# Mutating a nanobody against a DUF3717 domain-containing protein

The target, a DUF3717 domain-containing protein: MNAITLPQIEAAINYWRNVSPSTGDESRLCPEAAALATPYALMIMSHRRELPMADIGDKARDALARWRAAGGE

The starting nanobody (numbered sequentially, not by an antibody scheme): QVQLVESGGGLVQAGGSLRLSCAASGYTSGILMMGWYRQAPGKERELVAGIFIRTGSTYYADSVKGRFTISRDNAKNTVYLQMNSLKPEDTAVYYCAAAYFRPIIKLYWGQGTQVTVSS

Modelled complex:
Amino acid sequence: MNAITLPQIEAAINYWRNVSPSTGDESRLCPEAAALATPYALMIMSHRRELPMADIGDKARDALARWRAAGGE
Amino acid sequence: QVQLVESGGGLVQAGGSLRLSCAASGYTSGILMMGWYRQAPGKERELVAGIFIRTGSTYYADSVKGRFTISRDNAKNTVYLQMNSLKPEDTAVYYCAAAYFRPIIKLYWGQGTQVTVSS
Repeated sequence: MNAITLPQIEAAINYWRNVSPSTGDESRLCPEAAALATPYALMIMSHRRELPMADIGDKARDALARWRAAGGE
Repeated sequence: QVQLVESGGGLVQAGGSLRLSCAASGYTSGILMMGWYRQAPGKERELVAGIFIRTGSTYYADSVKGRFTISRDNAKNTVYLQMNSLKPEDTAVYYCAAAYFRPIIKLYWGQGTQVTVSS
């Protein structure tokens, strides 16, 4: 799949939030969730349901790859 | 709860400039991105510019690239839209918006400020 959908990025963010919860400042996201929040916010604000993987930064692509390796779809 | 207050709109001749401000208050630590939308009469509201609060990365609609600049005051959750080389087509109500993360993003909106560009 050359694009990520809103349900997929939401699932990935929730996975990372559960695996690596923030410590100390409760408003902070772990690095993987923070990396995914950027494309997610842009999708919501620009009213897009899909975003091409080519438009996603390396840290977010890595976080998605690891989420999929853990069983995510 | 997040509250957004815009200012800086007004009437300007074509070719002129305006600077819009948007101050966020309330529970602002969850804001990931702030931006400006505009809505002309009879048209859909469109995202014009956005800025990611943590990184400072920016987004612009093609219609405003090179003319509009979004920036932020890191200390105060305030963003600015500098609008240069204004055209009558830029006439619209401009809305500030914030993308707030509460595992699902919720958009918060300001009340809007009118920008009118006379030819």

Every structure and binding outcome here comes from computation, not from experiment.

## The binder's loops and the target's helices

Round 1 introduced R54P/P103K/I104P/L107V. In CDR3, the binder's Pro103 rested on target Arg17, Leu107 lay against Ile44, and Ile104 grazed Glu10 and Tyr40, while Arg54 in CDR2 brushed Ala34. Predicted affinity fell, and the variant could not be placed confidently on the target. The new prolines may have distorted the loops, but no single mutation can be blamed.

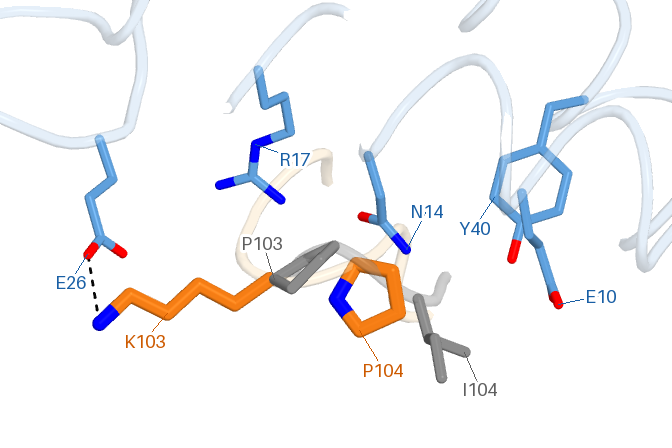
P103K and I104P near target Glu10, Asn14, Arg17 and Tyr40, with old side chains gray, new ones orange and target residues blue. Each close-up shows one of several predicted models, with close polar atoms joined by dashes; only those that persist from model to model count as bonds in the text.

Round 2 tried S29P in CDR1, where the serine just reached target Ser27. Computed binding stayed about level, so the starting design was kept. The proline made no lasting contact, although the binder's Leu32 now met target Ala41 and its Phe52 met Leu42. This peripheral side chain probably contributed little.

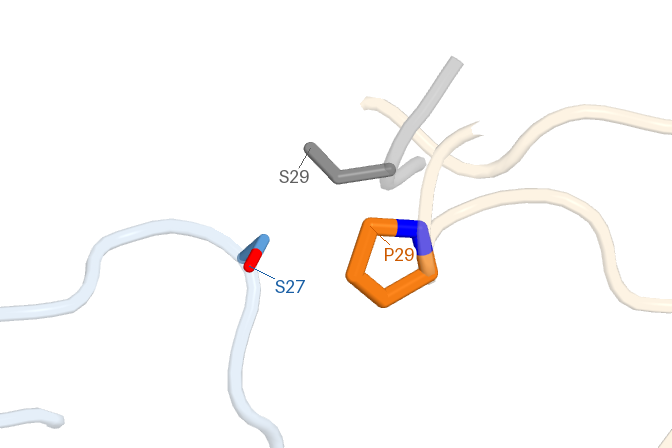
S29P beside target Ser27.

In round 3, I105W replaced a CDR3 isoleucine that nestled against target Tyr40, Ala41 and Ile44 and hydrogen-bonded to Tyr40 through its backbone. The variant was predicted to bind worse and was dropped. No reliable binding position emerged, perhaps because the broad indole ring could not fit that stretch of helix.

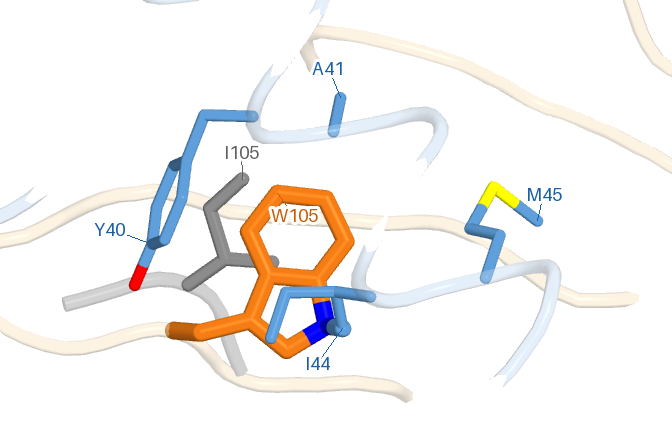
I105W with target Tyr40, Ala41, Ile44 and Met45.

Round 4 combined S29G/M34I/S57K/F101L. The binder's Phe101 lay among target Ile13, Arg17, Leu29 and Tyr40. Its Ser29 and Met34 only skimmed Ser27 and Met45, respectively, and Ser57 had no consistent partner. Predicted affinity was essentially unchanged, and the set was not adopted. Leu101 kept the phenylalanine's partners except Ile13, Ile34 still skimmed Met45, and Gly29 and Lys57 held no steady contact. The binder's Leu107 gained target Met45 while Pro103 lost Arg17, so gains and losses may have cancelled.

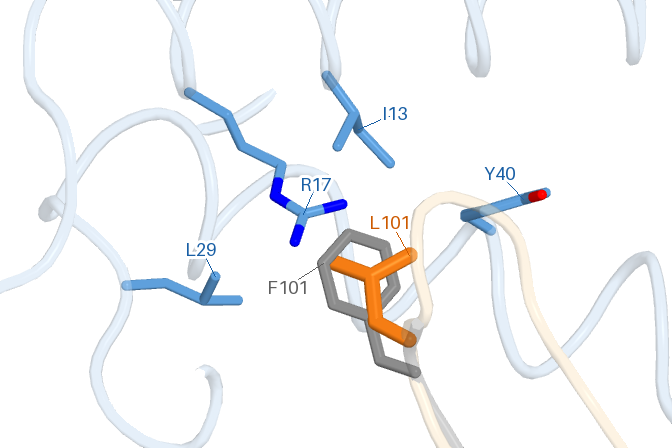
F101L among target Ile13, Arg17, Leu29 and Tyr40.

Round 5 removed that same phenylalanine side chain altogether with F101G. Computed binding went down, and the modelled placement became uncertain. Glycine would leave the target's Leu29 and the aliphatic stem of Arg17 uncovered and could loosen CDR3, which suggests that the position needs some hydrophobic bulk.

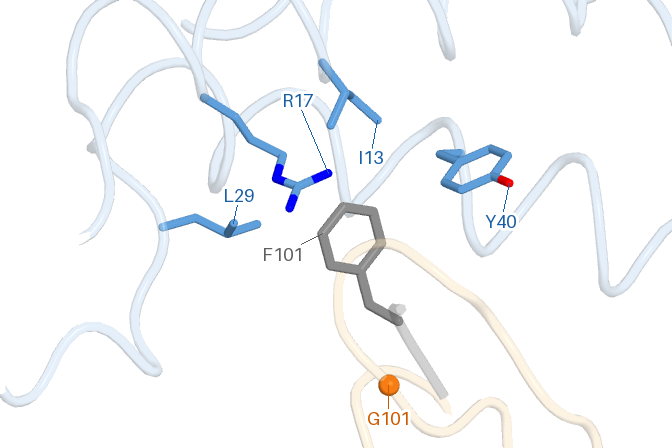
F101G with target Ile13, Arg17, Leu29 and Tyr40.

Round 6 brought Y59L/I104F/I105F/L107Q. The binder's Tyr59, in CDR2, leaned on target Leu42, while the three CDR3 residues ran from Glu10 across Tyr40 and Ala41 to Ile44. Predicted affinity was lower, with no trustworthy model of the complex, and the starting design remained the best so far. A ring at 105 may have crowded the helix, as suspected for tryptophan, but the other mutations could also have contributed.

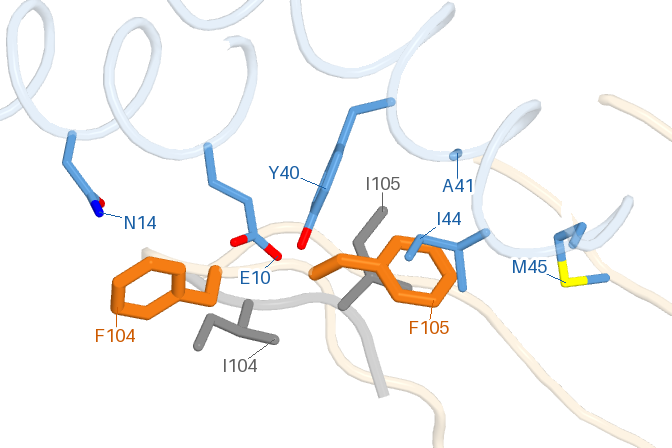
I104F and I105F near target Glu10, Tyr40, Ala41 and Ile44.

## The surface from target Glu10 to Met45

Round 7 made P103R alone, replacing the CDR3 proline that rested on target Arg17. This variant was predicted to bind better and became the best design so far. Arg103 gave up that packing and formed a hydrogen bond from its backbone to target Asn14. Proline has no amide hydrogen and restricts the chain, so the gain may owe more to freeing the backbone than to arginine's charge.

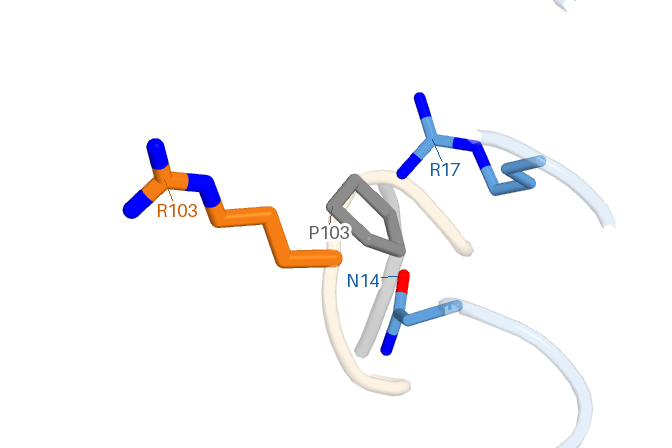
P103R beside target Asn14 and Arg17.

In round 8, A99I enlarged a CDR3 alanine that sat against target Met45. Predicted affinity fell, and the alanine stayed. Ile99 reached Ala41 and Ile44 as well as Met45, but the binder shifted. Its Phe101 picked up target Ala37 and Arg103 made a backbone hydrogen bond to Arg17, while Ile105 lost both its bond to Tyr40 and its packing on Ala41 and Ile44. The larger residue seems to have gained its contacts by displacing a more valuable neighbour.

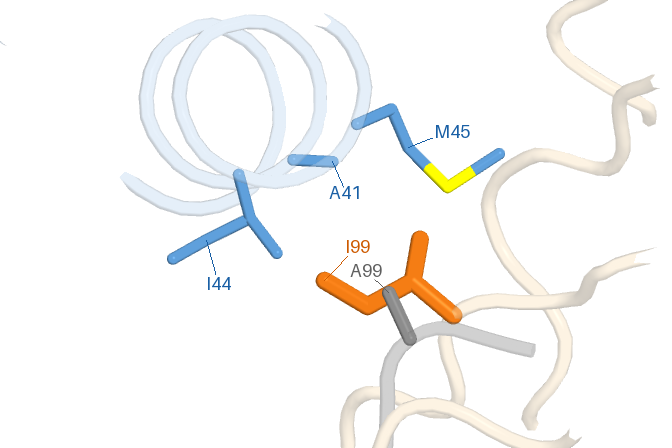
A99I against target Ala41, Ile44 and Met45.

Round 9 shortened the binder's Ile104, which lightly touched target Glu10 and Tyr40, with I104V. Computed binding hardly moved, and isoleucine was retained. Valine settled against Glu10, suggesting that either branched side chain can serve here.

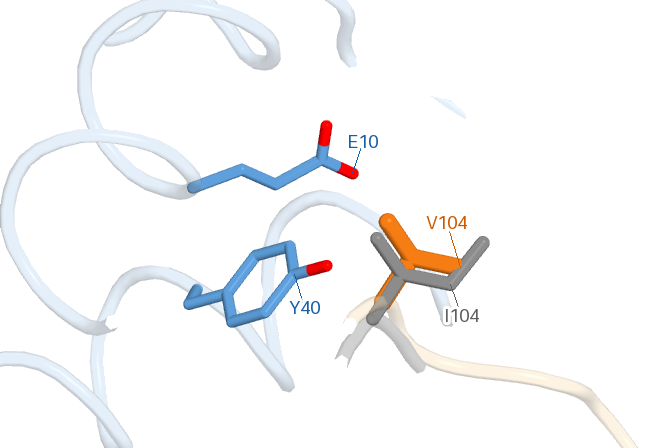
I104V near target Glu10 and Tyr40.

Round 10 tested I105P, at the binder residue that hydrogen-bonded to target Tyr40 and packed against Tyr40, Ala41 and Ile44. Predicted affinity was lower, so it was discarded. Proline kept only the packing on Tyr40, and a new contact between the binder's Ala99 and target Ala41 did not compensate. Proline's missing amide hydrogen and shorter reach plausibly account for the losses.

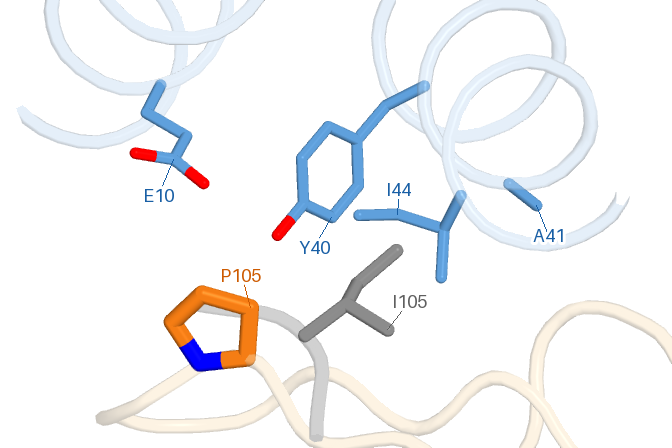
I105P with target Glu10, Tyr40, Ala41 and Ile44.

In round 11, R54T replaced the CDR2 arginine, then in glancing contact with target Ala34 and Thr38. Computed binding went down, and arginine stayed. Threonine had no stable partner, but losing such faint contacts does not really explain the result.

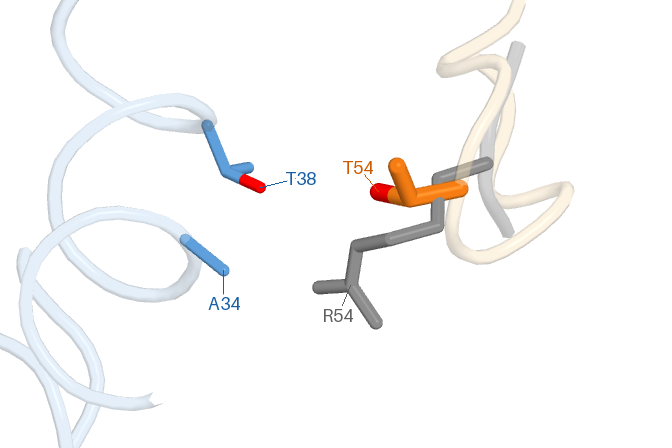
R54T near target Ala34 and Thr38.

Round 12 exchanged the binder's Ile105, still seated on target Tyr40, Ala41 and Ile44, for its isomer with I105L. The variant was predicted to bind worse and was set aside. It had no dependable binding position. Leucine matches isoleucine in size but branches farther from the backbone, so this site appears to select for shape as well as hydrophobicity.

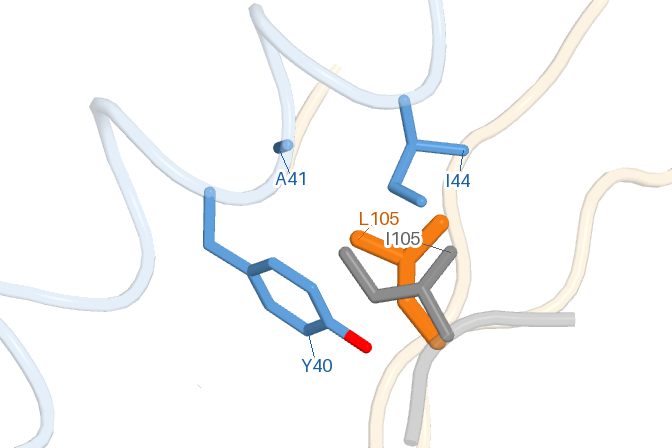
I105L against target Tyr40, Ala41 and Ile44.

Round 13 applied F101L by itself, now alongside Arg103. The binder's phenylalanine had been touching target Ile13, Arg17, Leu29 and Tyr40. Predicted affinity rose, making this the best design so far. Leu101 packed against only Arg17 and Leu29, so the contacts alone do not explain the gain. Leucine may fit more comfortably than a rigid ring while supplying the bulk that glycine lacked. In round 4, the accompanying mutations or the proline at 103 may have hidden this benefit.

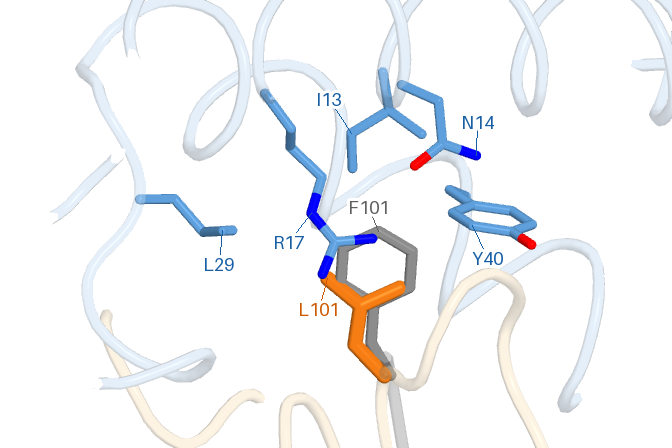
F101L among target Ile13, Asn14, Arg17, Leu29 and Tyr40.

## The target's Ser27 loop and adjoining helices

Round 14 placed G30L in CDR1, where the glycine scarcely reached target Ser27. Predicted affinity remained much the same, and the mutation was not kept. Leucine did pack against Ser27, but covering a small polar residue probably offered little hydrophobic reward.

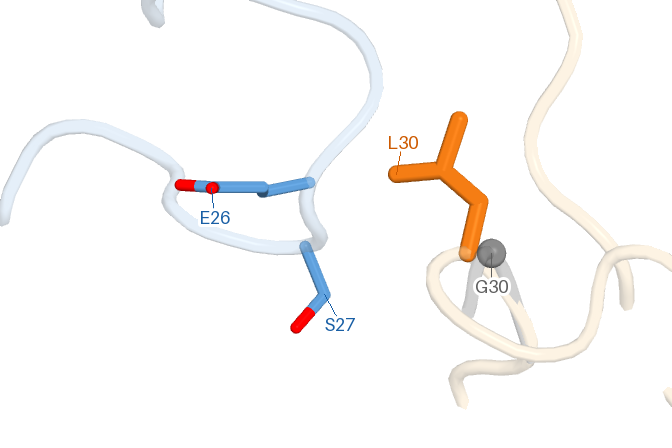
G30L beside target Glu26 and Ser27.

Round 15 combined S29P/G30L/R54A/Y100K. The binder's Ser29 brushed target Asp25 and Ser27, Gly30 brushed Ser27, and Arg54 brushed Ala34, while Tyr100 in CDR3 had no regular partner. Computed binding went up, and all four mutations entered the best design so far. Leu30 now lay against target Leu29 as well as Ser27, Pro29 grazed Ser27, and neither Ala54 nor Lys100 made a lasting contact. Proline might have steered Leu30 toward a hydrophobic partner, since neither CDR1 mutation had helped alone, but the credit cannot be assigned within the set.

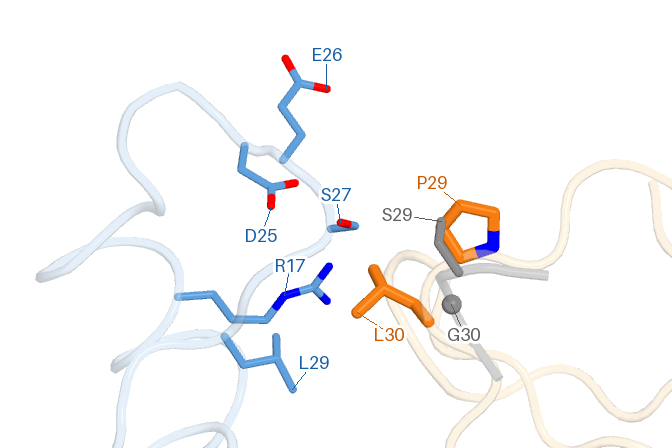
S29P and G30L near target Asp25, Glu26, Ser27 and Leu29.

Round 16 made L30G/M34I/R102G/L107E. The binder's Leu30 covered target Ser27 and Leu29, Met34 skimmed Met45, Arg102 hydrogen-bonded through its backbone to Arg17, and Leu107 lay on Ile44. Predicted affinity fell sharply, and the set was rejected. Gly30 only grazed Ser27 and Ile34 had no steady contact, whereas Gly102 kept the hydrogen bond and Glu107 still met Ile44. Elsewhere, the binder's Ile104 lost target Glu10 and its Leu47 gained Ser46. Lost CDR1 packing, more flexible loops and a charge against hydrophobic Ile44 are all possible causes.

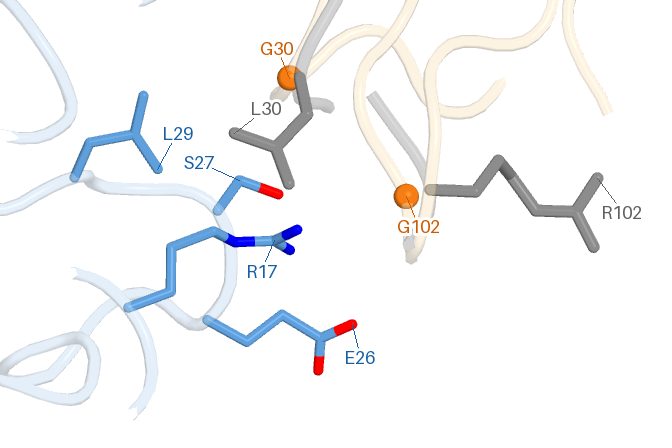
L30G and R102G with target Arg17, Glu26, Ser27 and Leu29.

In round 17, Y59F removed the hydroxyl from the CDR2 tyrosine that leaned on target Leu42. Computed binding was about the same, and tyrosine was kept. Phenylalanine preserved the contact, implying that the hydroxyl added little.

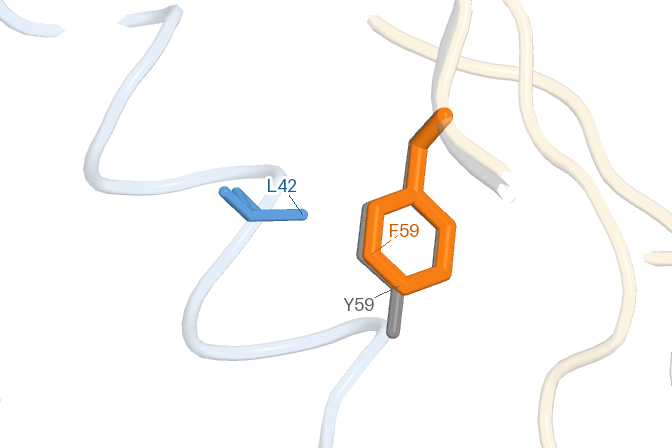
Y59F against target Leu42.

Round 18 introduced L32F in CDR1, where the leucine fitted against target Ala37 and Ala41. The variant was predicted to bind far worse and was not taken forward. It could no longer be positioned with confidence. Alanines let a partner come close to the helix backbone, probably leaving too little room for a rigid ring.

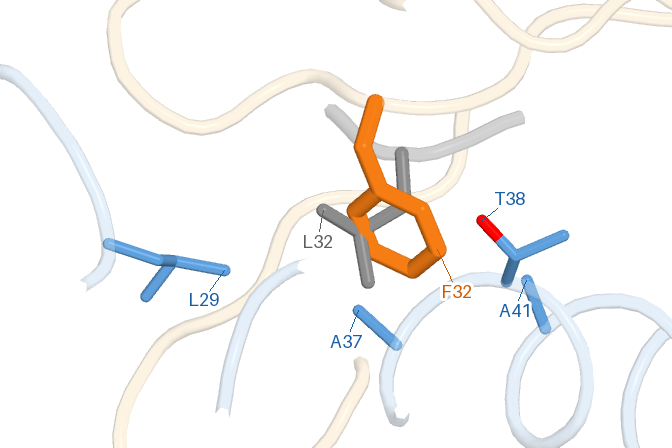
L32F with target Leu29, Ala37, Thr38 and Ala41.

## What this target wants from a binder

The best design overall came from round 15 and carried S29P/G30L/R54A/Y100K/F101L/P103R. It had a confidently modelled interface and was predicted to bind far better than the starting nanobody.

Its sequence: QVQLVESGGGLVQAGGSLRLSCAASGYTPLILMMGWYRQAPGKERELVAGIFIATGSTYYADSVKGRFTISRDNAKNTVYLQMNSLKPEDTAVYYCAAAKLRRIIKLYWGQGTQVTVSS

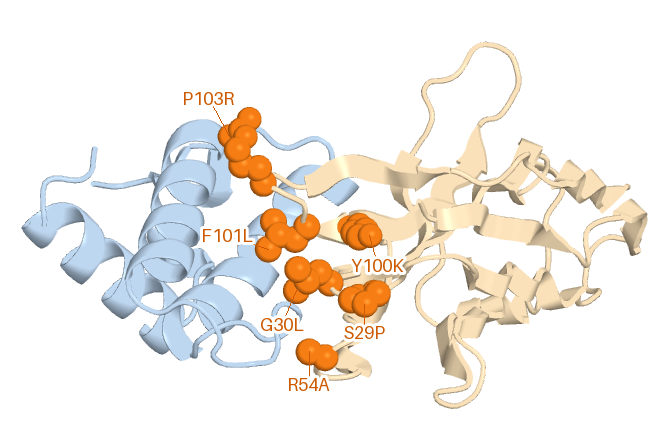
The final complex, with the target pale blue, the binder pale orange and side chains that differ from the start as orange spheres.

The predictions favor closely fitted hydrophobic side chains along the target helix from Ala37 to Met45. On the binder, that means isoleucine at 105 with its backbone bond to Tyr40, a small alanine at 99 and leucine at 32. Tyrosine or phenylalanine at 59 suits target Leu42, and Leu107 on Ile44 seems worth keeping, though it was never mutated alone. The binder's Met33, Tyr37, Leu47 and Phe52 also covered this helix, with Tyr37 hydrogen-bonding to the backbone of Met45, but they went untested.

At target Asn14, Arg17 and Leu29, the predictions favor leucine at binder position 101 and backbone hydrogen bonds from 102 and 103, with arginine preferred to proline at 103. Binder Leu30 can extend the coverage to target Leu29, although it improved predicted binding only as part of a set. The mutations to avoid are added bulk at 32 or 99, glycine at 101, threonine at 54 and replacements for Ile105, even one as similar as leucine.